# Mutations in a helical minibinder against a putative bacterial transcriptional regulator

The site on this putative bacterial transcriptional regulator posed a problem of mixed chemistry. Aliphatic and aromatic side chains lay among charged residues and exposed loop backbone, so a binder had to cover nonpolar surface without leaving polar groups buried and unpaired. The starting design was a three-helix minibinder of 89 residues. All structures and binding effects described here are model predictions, and experiments might show otherwise.

Target sequence: MSKLKPTNPDFLNGVPELLVLQLLARTPMHGYELVRSIARATDTQLEFGEGCIYPILHRLEREGLLAGETVQAGKRTRIVYRVTAAGLQRLAQSTSAWEAVVASVNRVLQGGGDADTAMA

Starting binder sequence: SDKEQFLNQIRMLIRLARSAQRRARGHPENAEARRFLRELQVAERVLEKMYEAVRTGNLSFEEMNGYGEIMVPILRAMLDMLEKLRAMD

The predicted pose of the binder on its target:
Amino acid sequence: MSKLKPTNPDFLNGVPELLVLQLLARTPMHGYELVRSIARATDTQLEFGEGCIYPILHRLEREGLLAGETVQAGKRTRIVYRVTAAGLQRLAQSTSAWEAVVASVNRVLQGGGDADTAMA
Amino acid sequence: SDKEQFLNQIRMLIRLARSAQRRARGHPENAEARRFLRELQVAERVLEKMYEAVRTGNLSFEEMNGYGEIMVPILRAMLDMLEKLRAMD
């Protein structure tokens, strides 16, 4: 390993990255709160433990998409993550992909041949 | 393995689609909820086809990346619909 390498291949990163960016864009929080917030936002159907989420936080911070800030909460300090301008841009690219989703859905349904019997 | 983790992610998205459908069915007189139900059913079917394709092991690495790219906007759409459905409760 001659350089920093993601722990996961690209196809594993998209889902948890979206969850992290979208939730932190709504509310900056620390990693423990984020794990709980993902479960709540998805009716507990998406569960990503700290072992998955913290490496993603670290990677996104290293890439400049998140920034950690020390926040004083009474006598305690904690690190609160927030989305940077670059992170917001990454999230906006996701939003603008809706037409690509429609095209990809059509491609999968055409490949399957039978998916359109319930839809037109 | 990476394949097993990917299958697990797809399965979680399928469960989310099904859970959101159950919420939509709780509002049968709401036209927006009925539209969401139809869209969530499409999402579920697409995700099920992806799951089977990955499970059988007939996808190249490039095709796996393509599926990962498709799963992101599907998830985002489902999250938006779920948020709105929760507001109807």

Mutations always refer to the binder, and each mutant was made from, and compared with, the best design so far.

Mutant 1. Arg76→Ala shortened a helix 3 residue that lay against target Leu18, Leu91 and Thr95, hydrogen bonding to Thr95 and the Leu91 backbone. With this mutation, the target was predicted to find the binder a tighter partner. Ala76 kept only the Leu18 contact. The hydrogen bonds may not have repaid the cost of confining a long, charged side chain beside leucines. Ala76 was carried forward.

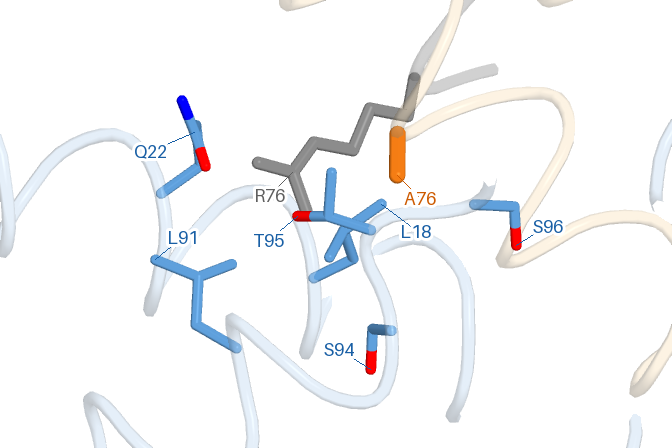
Arg76→Ala near target Leu18, Leu91 and Thr95, with the old side chain gray, the new one orange and target residues blue, as in all close-ups. Only one of the repeated predictions is pictured each time, with dashes for its possible hydrogen bonds; some don't hold up in repeat predictions, and the text doesn't count them.

Mutant 2. Gly66→Ala added a methyl group at a helix 3 position with no persistent target contact. In the model, this variant engaged the target about as strongly as the best design so far. Ala66 also stayed clear of the target, and alanine's greater helix propensity brought no evident benefit. Gly66 was retained.

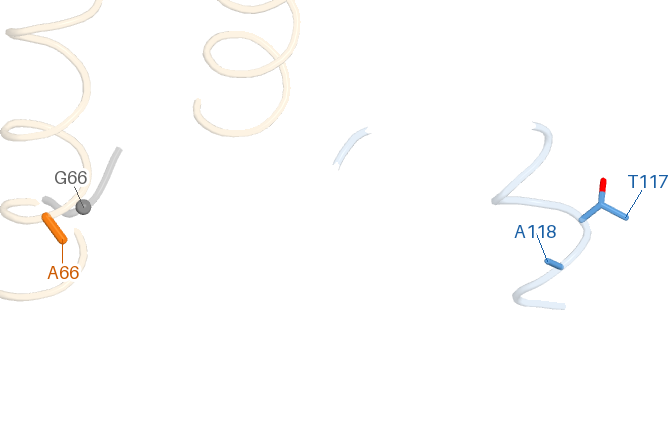
Gly66→Ala, shown with target Thr117 and Ala118.

Mutant 3. Val72→Trp enlarged a helix 3 residue that rested on target Gly14 and Leu18. The predicted call was worse. Trp72 additionally reached target Glu17, Leu21, Arg90 and Ser94, hydrogen bonding to the last, but binder Met71 lost target Val15 and binder Leu75 lost target Leu46. The indole probably wedged neighbouring residues away from the nonpolar surface, and the mutation was discarded.

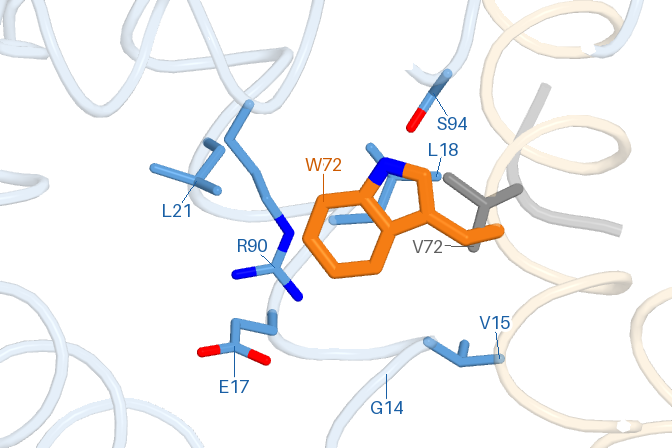
Val72→Trp among target Gly14, Glu17, Leu18, Leu21, Arg90 and Ser94.

Mutant 4. Met71→Ser, Ala77→Pro and Leu82→Pro all fell in helix 3. Met71 lay on target Val15, Ala77 had no lasting contact in this design, and Leu82 grazed target Ala41, Thr42 and Asp43. Prediction placed the mutant far below the best design so far. No reliable bound arrangement emerged, so its contacts could not be interpreted. Proline lacks the amide hydrogen that a helix needs, making distortion of helix 3 plausible, although losing the methionine could also have contributed. None was kept.

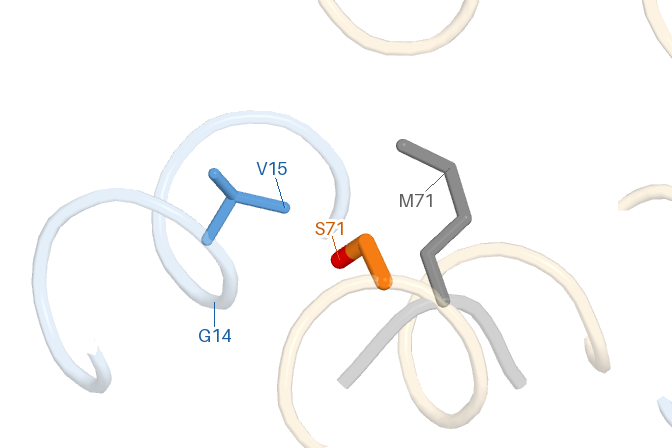
Met71→Ser near target Gly14 and Val15, with the mutant laid onto the earlier design's pose.

Mutant 5. Glu62→Asp shortened an acidic helix 3 side chain that did not consistently touch the target. Here the mutation kept predicted binding roughly steady. Asp62 preserved the charge and likewise found no partner, which probably explained the indifference. Glu62 remained.

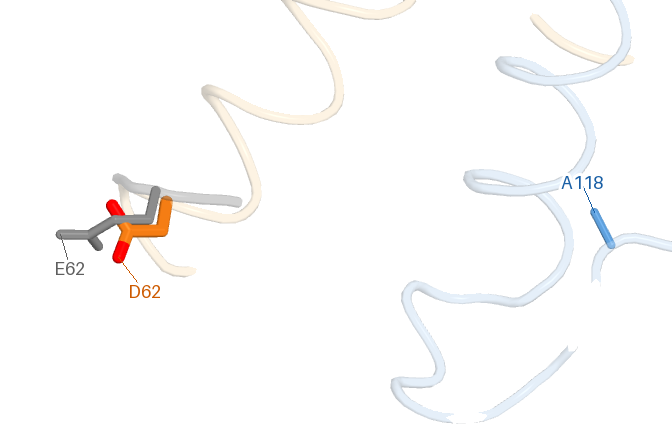
Glu62→Asp, shown with target Ala118.

Mutant 6. Glu39→Ala in helix 2 was paired with Ile74→Trp in helix 3. The original residues only brushed target Trp98 and Val101, respectively. With both mutations, the target was expected to find the binder a looser partner. Ala39 skimmed target Val102, Trp74 settled against target Trp98 and Val101, and binder Met81 also reached Trp98. These added contacts did not explain the decline, which could not be assigned to either mutation. Both were dropped.

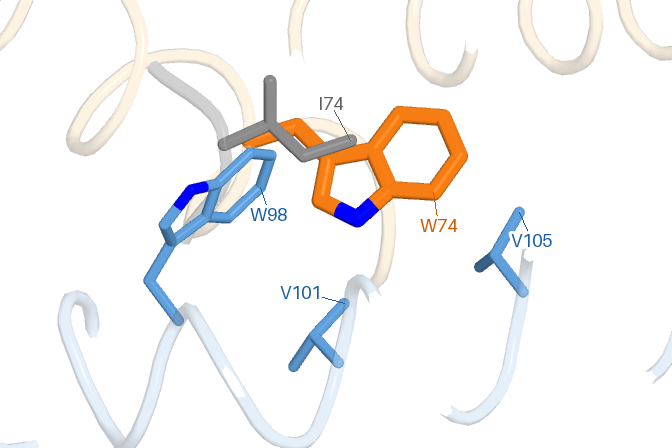
Ile74→Trp beside target Trp98, Val101 and Val105.

Mutant 7. Phe6→Ile replaced a helix 1 ring that lay against target Phe11 and Leu12. The modelled variant engaged the target far less strongly than the best design so far. Ile6 touched only Phe11, binder Asp2 lost target Pro9 and Leu12, and binder Leu13 lost target Val15. New contacts elsewhere, including a hydrogen bond from binder Arg15 to target Gln45, did not compensate. The broad ring probably seated this end of the helix in a way that a shorter, β-branched side chain could not. Phe6 was retained.

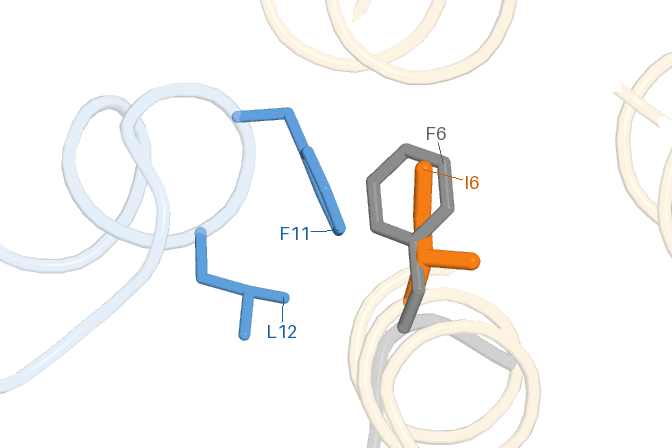
Phe6→Ile at target Phe11 and Leu12, with the old binder laid onto the new pose.

Mutant 8. Arg15→Leu in helix 1 was combined with Ile70→Tyr in helix 3. Arg15 lay along target Gln45, while Ile70 had no stable contact at this stage. The computed verdict was worse. Leu15 still touched Gln45, Tyr70 met target Val101, and binder Leu82 gained target Thr42. Leucine may have suited the polar glutamine poorly, or tyrosine may have been too bulky, but the contacts did not settle the cause. Neither was kept.

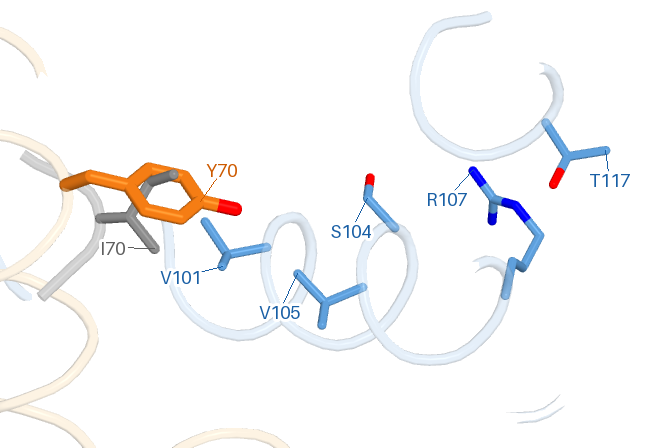
Ile70→Tyr near target Val101, Ser104, Val105 and Arg107.

Mutant 9. Glu39→Gln and Asp80→Arg replaced acidic residues in helices 2 and 3. Glu39 had slight contact with target Trp98, and Asp80 had no regular partner. Prediction ranked the pair above the best design so far. Gln39 now rested on Trp98, and Arg80 hydrogen bonded to the backbone of target Ser96. Binder Tyr67 and Ile70 gained target Leu109 and Val108, respectively, and binder Arg86 added a hydrogen bond to the target Ala41 backbone. A neutral amide may have been easier to bury against the indole, and arginine offered longer reach, but their contributions were not separated. Both were carried forward.

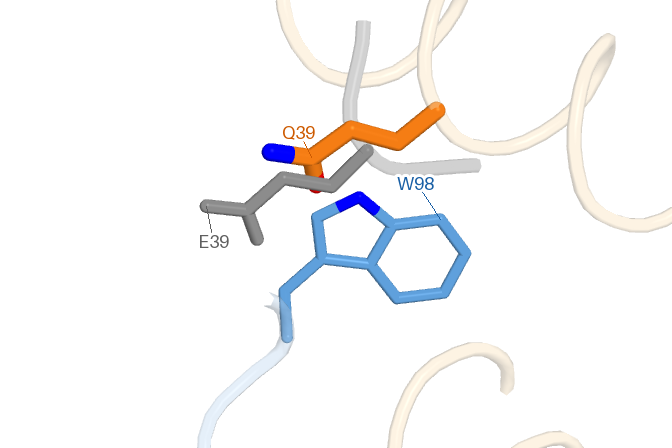
Glu39→Gln beside target Trp98.

Mutant 10. Asp2→Tyr, Phe6→Ile and Asn65→Leu altered residues surrounding target Phe11. Asp2 touched target Pro9, Phe11 and Leu12, Phe6 covered the latter two, and Asn65 hydrogen bonded to the Phe11 backbone. Here the mutations sharply lowered predicted binding. Tyr2 hydrogen bonded to target Asn8 and kept Pro9 and Phe11, but Ile6 scarcely reached Leu12, and Leu65 touched Phe11 without the hydrogen bond. Several helix 3 contacts also disappeared. Given mutant 7, Phe6→Ile was the likeliest cause, perhaps compounded by the lost amide of Asn65. The set was discarded.

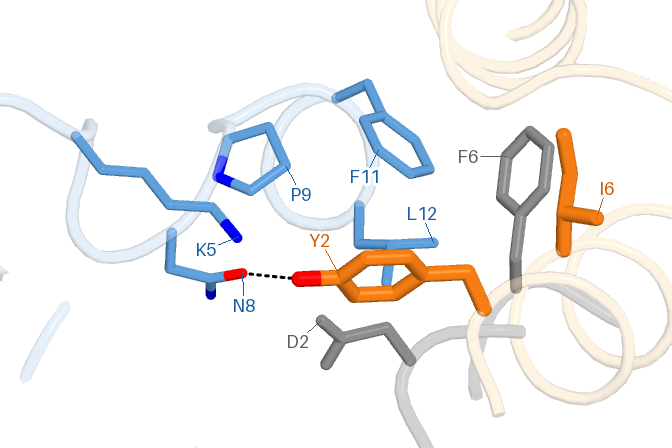
Asp2→Tyr and Phe6→Ile near target Asn8, Pro9, Phe11 and Leu12.

Mutant 11. Asp2→Tyr was combined with Pro73→Ala and Ala77→Val in helix 3. Asp2 lay against target Pro9, Phe11 and Leu12, Pro73 against target Val101, and Ala77 against target Trp98. With these mutations, the target was predicted to find the binder a tighter partner. Tyr2 and Ala73 kept their predecessors' partners, while Val77 spread across target Ser96, Ala97, Trp98 and Val101. Binder Glu69 gained a salt bridge to target Arg107, although binder Arg80 lost its hydrogen bond and binder Val72 exchanged target Leu18 for Val15. An aromatic ring on a nonpolar loop, a more regular helix and fuller packing near Trp98 were all plausible contributors, none tested alone. All three were carried forward.

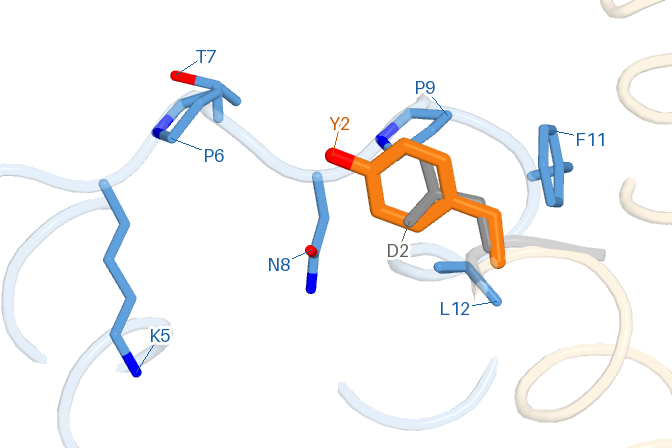
Asp2→Tyr beside target Pro9, Phe11 and Leu12.

Mutant 12. Phe6→Met, Gln39→Met and Leu82→Phe changed one residue in each helix. Phe6 covered target Phe11 and Leu12, Gln39 rested on target Trp98, and Leu82 lightly touched target Ala41 and Asp43. The variant was computed to engage the target less strongly than the best design so far. Met6 kept both partners, Met39 left Trp98 and only grazed target Val102 and Val105, and Phe82 lay against Asp43. Binder Gln9 and Asn65 also lost packing on target Leu12 and Phe11, respectively. A flexible chain may have supported that loop less well than a ring, but the other mutations could equally have been responsible. None was adopted.

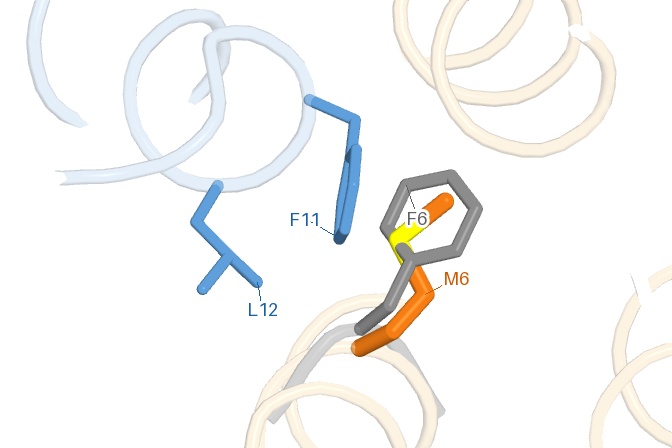
Phe6→Met at target Phe11 and Leu12.

Mutant 13. Phe61→Leu and Ile70→Val reduced two helix 3 side chains. Phe61 contacted target Pro9 and Phe11, and Ile70 now spanned target Ser104, Val105, Val108 and Leu109. The predicted call was no appreciable difference. Leu61 gave up Pro9 and Val70 gave up Leu109, which binder Met50 picked up. The smaller residues apparently preserved enough nonpolar coverage. The design was left unchanged.

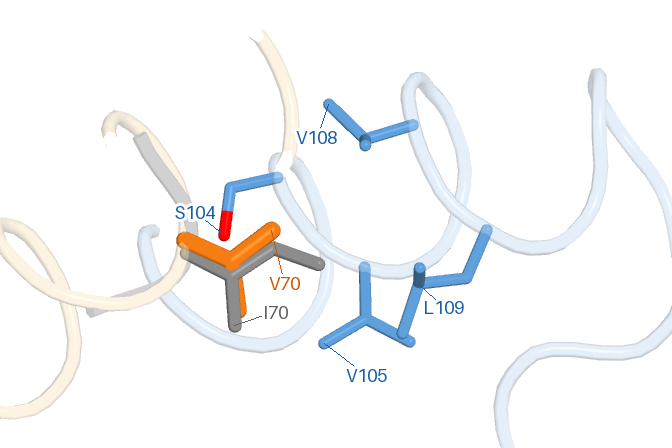
Ile70→Val against target Ser104, Val105, Val108 and Leu109.

Mutant 14. Leu16→Met in helix 1 accompanied Arg86→Tyr in helix 3. Leu16 lay on target Thr42, Gln45 and Leu46, while Arg86 formed a salt bridge with target Asp43 and hydrogen bonds to the target backbone at Arg40 and Ala41. Prediction placed the pair about level with the best design so far. Met16 kept the same partners, and Tyr86 hydrogen bonded to the Arg40 backbone and to both backbone and side chain of Asp43. Neutral hydrogen bonding may therefore have substituted for the charge pair. Neither mutation was adopted.

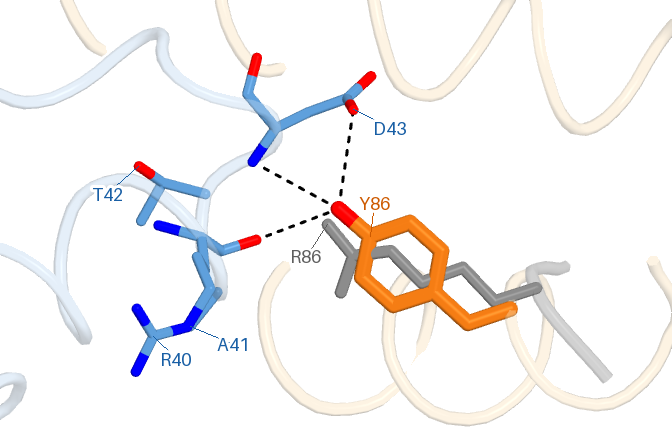
Arg86→Tyr near target Arg40, Ala41, Thr42 and Asp43.

Mutant 15. Ala73→Leu and Leu75→Met were both in helix 3. Ala73 touched target Val101, and Leu75 sat among target Val15, Leu18, Leu19 and Leu46. Here the mutations lowered predicted binding. Met75 retained those partners and Leu73 added target Ala100, but binder Val77 lost Val101 and binder Asn65 lost packing on target Phe11. Leu73 may have crowded its neighbour off Val101, or methionine may have filled the cluster less snugly. Both were discarded.

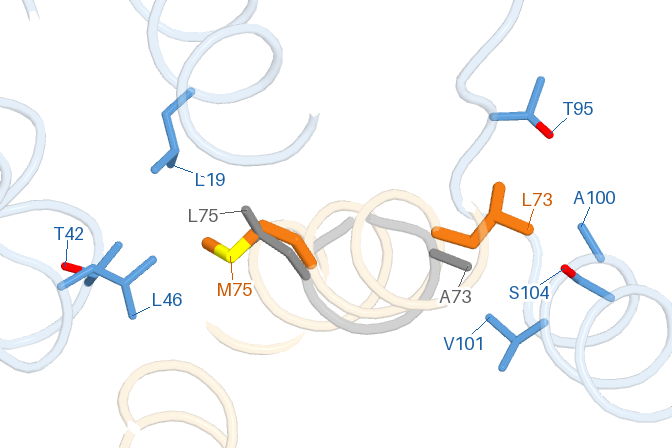
Ala73→Leu and Leu75→Met, shown with target Leu19, Leu46, Ala100 and Val101.

Mutant 16. Arg15→Tyr and Leu16→Tyr in helix 1 were combined with Arg80→Lys in helix 3. Arg15 touched target Gln45 and hydrogen bonded to its backbone, Leu16 contacted target Thr42, Gln45 and Leu46, and Arg80 rested on target Ser96. With these mutations, the target was expected to find the binder a looser partner. Tyr16 and Lys80 kept the same partners, but Tyr15 hardly reached Gln45, and binder Ser19 lost a hydrogen bond to target Asp43. Adjacent rings may have disturbed polar pairing along this loop, although no mutation was isolated. None was kept.

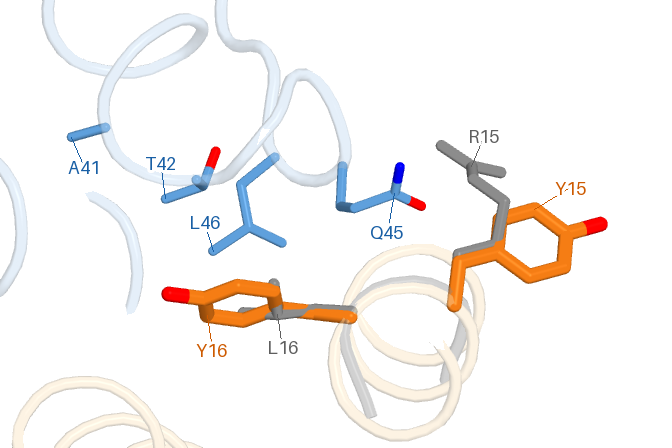
Arg15→Tyr and Leu16→Tyr near target Thr42, Gln45 and Leu46.

Mutant 17. Gln5→Met in helix 1 was paired with Val46→Ile in helix 2. Gln5 lay against target Leu12, and Val46 just reached target Val105. The modelled variant engaged the target about as strongly as the best design so far. Met5 kept Leu12 and Ile46 met Val105 more fully, suggesting that extra nonpolar surface at these positions added little. Neither was carried forward.

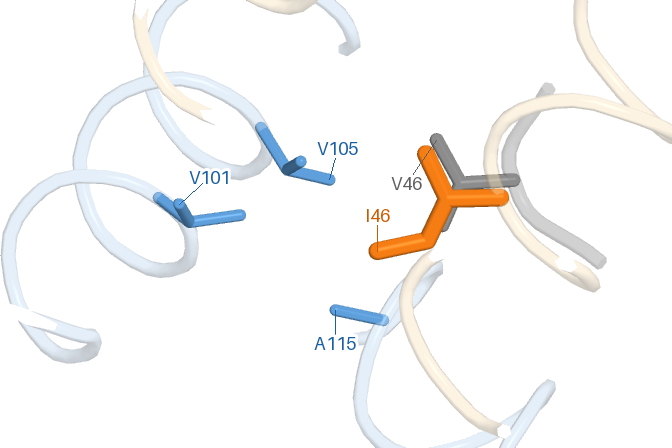
Val46→Ile near target Val101, Val105 and Ala115.

The best design overall was mutant 11, which carried Asp2→Tyr, Glu39→Gln, Pro73→Ala, Arg76→Ala, Ala77→Val and Asp80→Arg. It was predicted to bind far better than the starting design, and its interface was modelled with confidence.

Final binder sequence: SYKEQFLNQIRMLIRLARSAQRRARGHPENAEARRFLRQLQVAERVLEKMYEAVRTGNLSFEEMNGYGEIMVAILAVMLRMLEKLRAMD

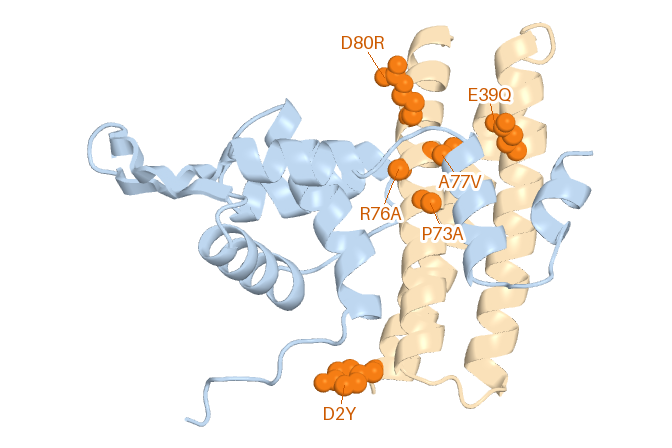
The final complex, with the target pale blue, the binder pale orange and side chains differing from the start as orange spheres.

The predictions favored nonpolar coverage of three target regions. At target Pro9, Phe11 and Leu12, binder Phe6 had the clearest support, flanked by Tyr2 and a large hydrophobic residue at position 61, with the amides of Gln9 and Asn65 pairing with target backbone. Around target Val15, Leu18, Leu19 and Leu46, the favored binder residues were moderately sized Met71, Val72 and Leu75, with a small alanine at 76. Along the target helix from Trp98 to Leu109, the best design presented neutral Gln39 and compact Ile70, Ala73 and Val77, though these were assessed only in combinations.

At the polar rim, the predictions favored keeping hydrogen bond donors: binder Arg15 for the target Gln45 backbone, and arginine or possibly tyrosine at binder position 86 for target Arg40 and Asp43. Binder Arg23, Glu69 and Glu83 formed salt bridges with target Asp43, Arg107 and Arg26, respectively, but were never varied. The predictions argued against isoleucine at binder position 6, tryptophan at 72 and arginine at 76, and less directly against added prolines in helix 3. Larger side chains often touched more of the target without improving predicted binding, so fit appeared to matter more than bulk.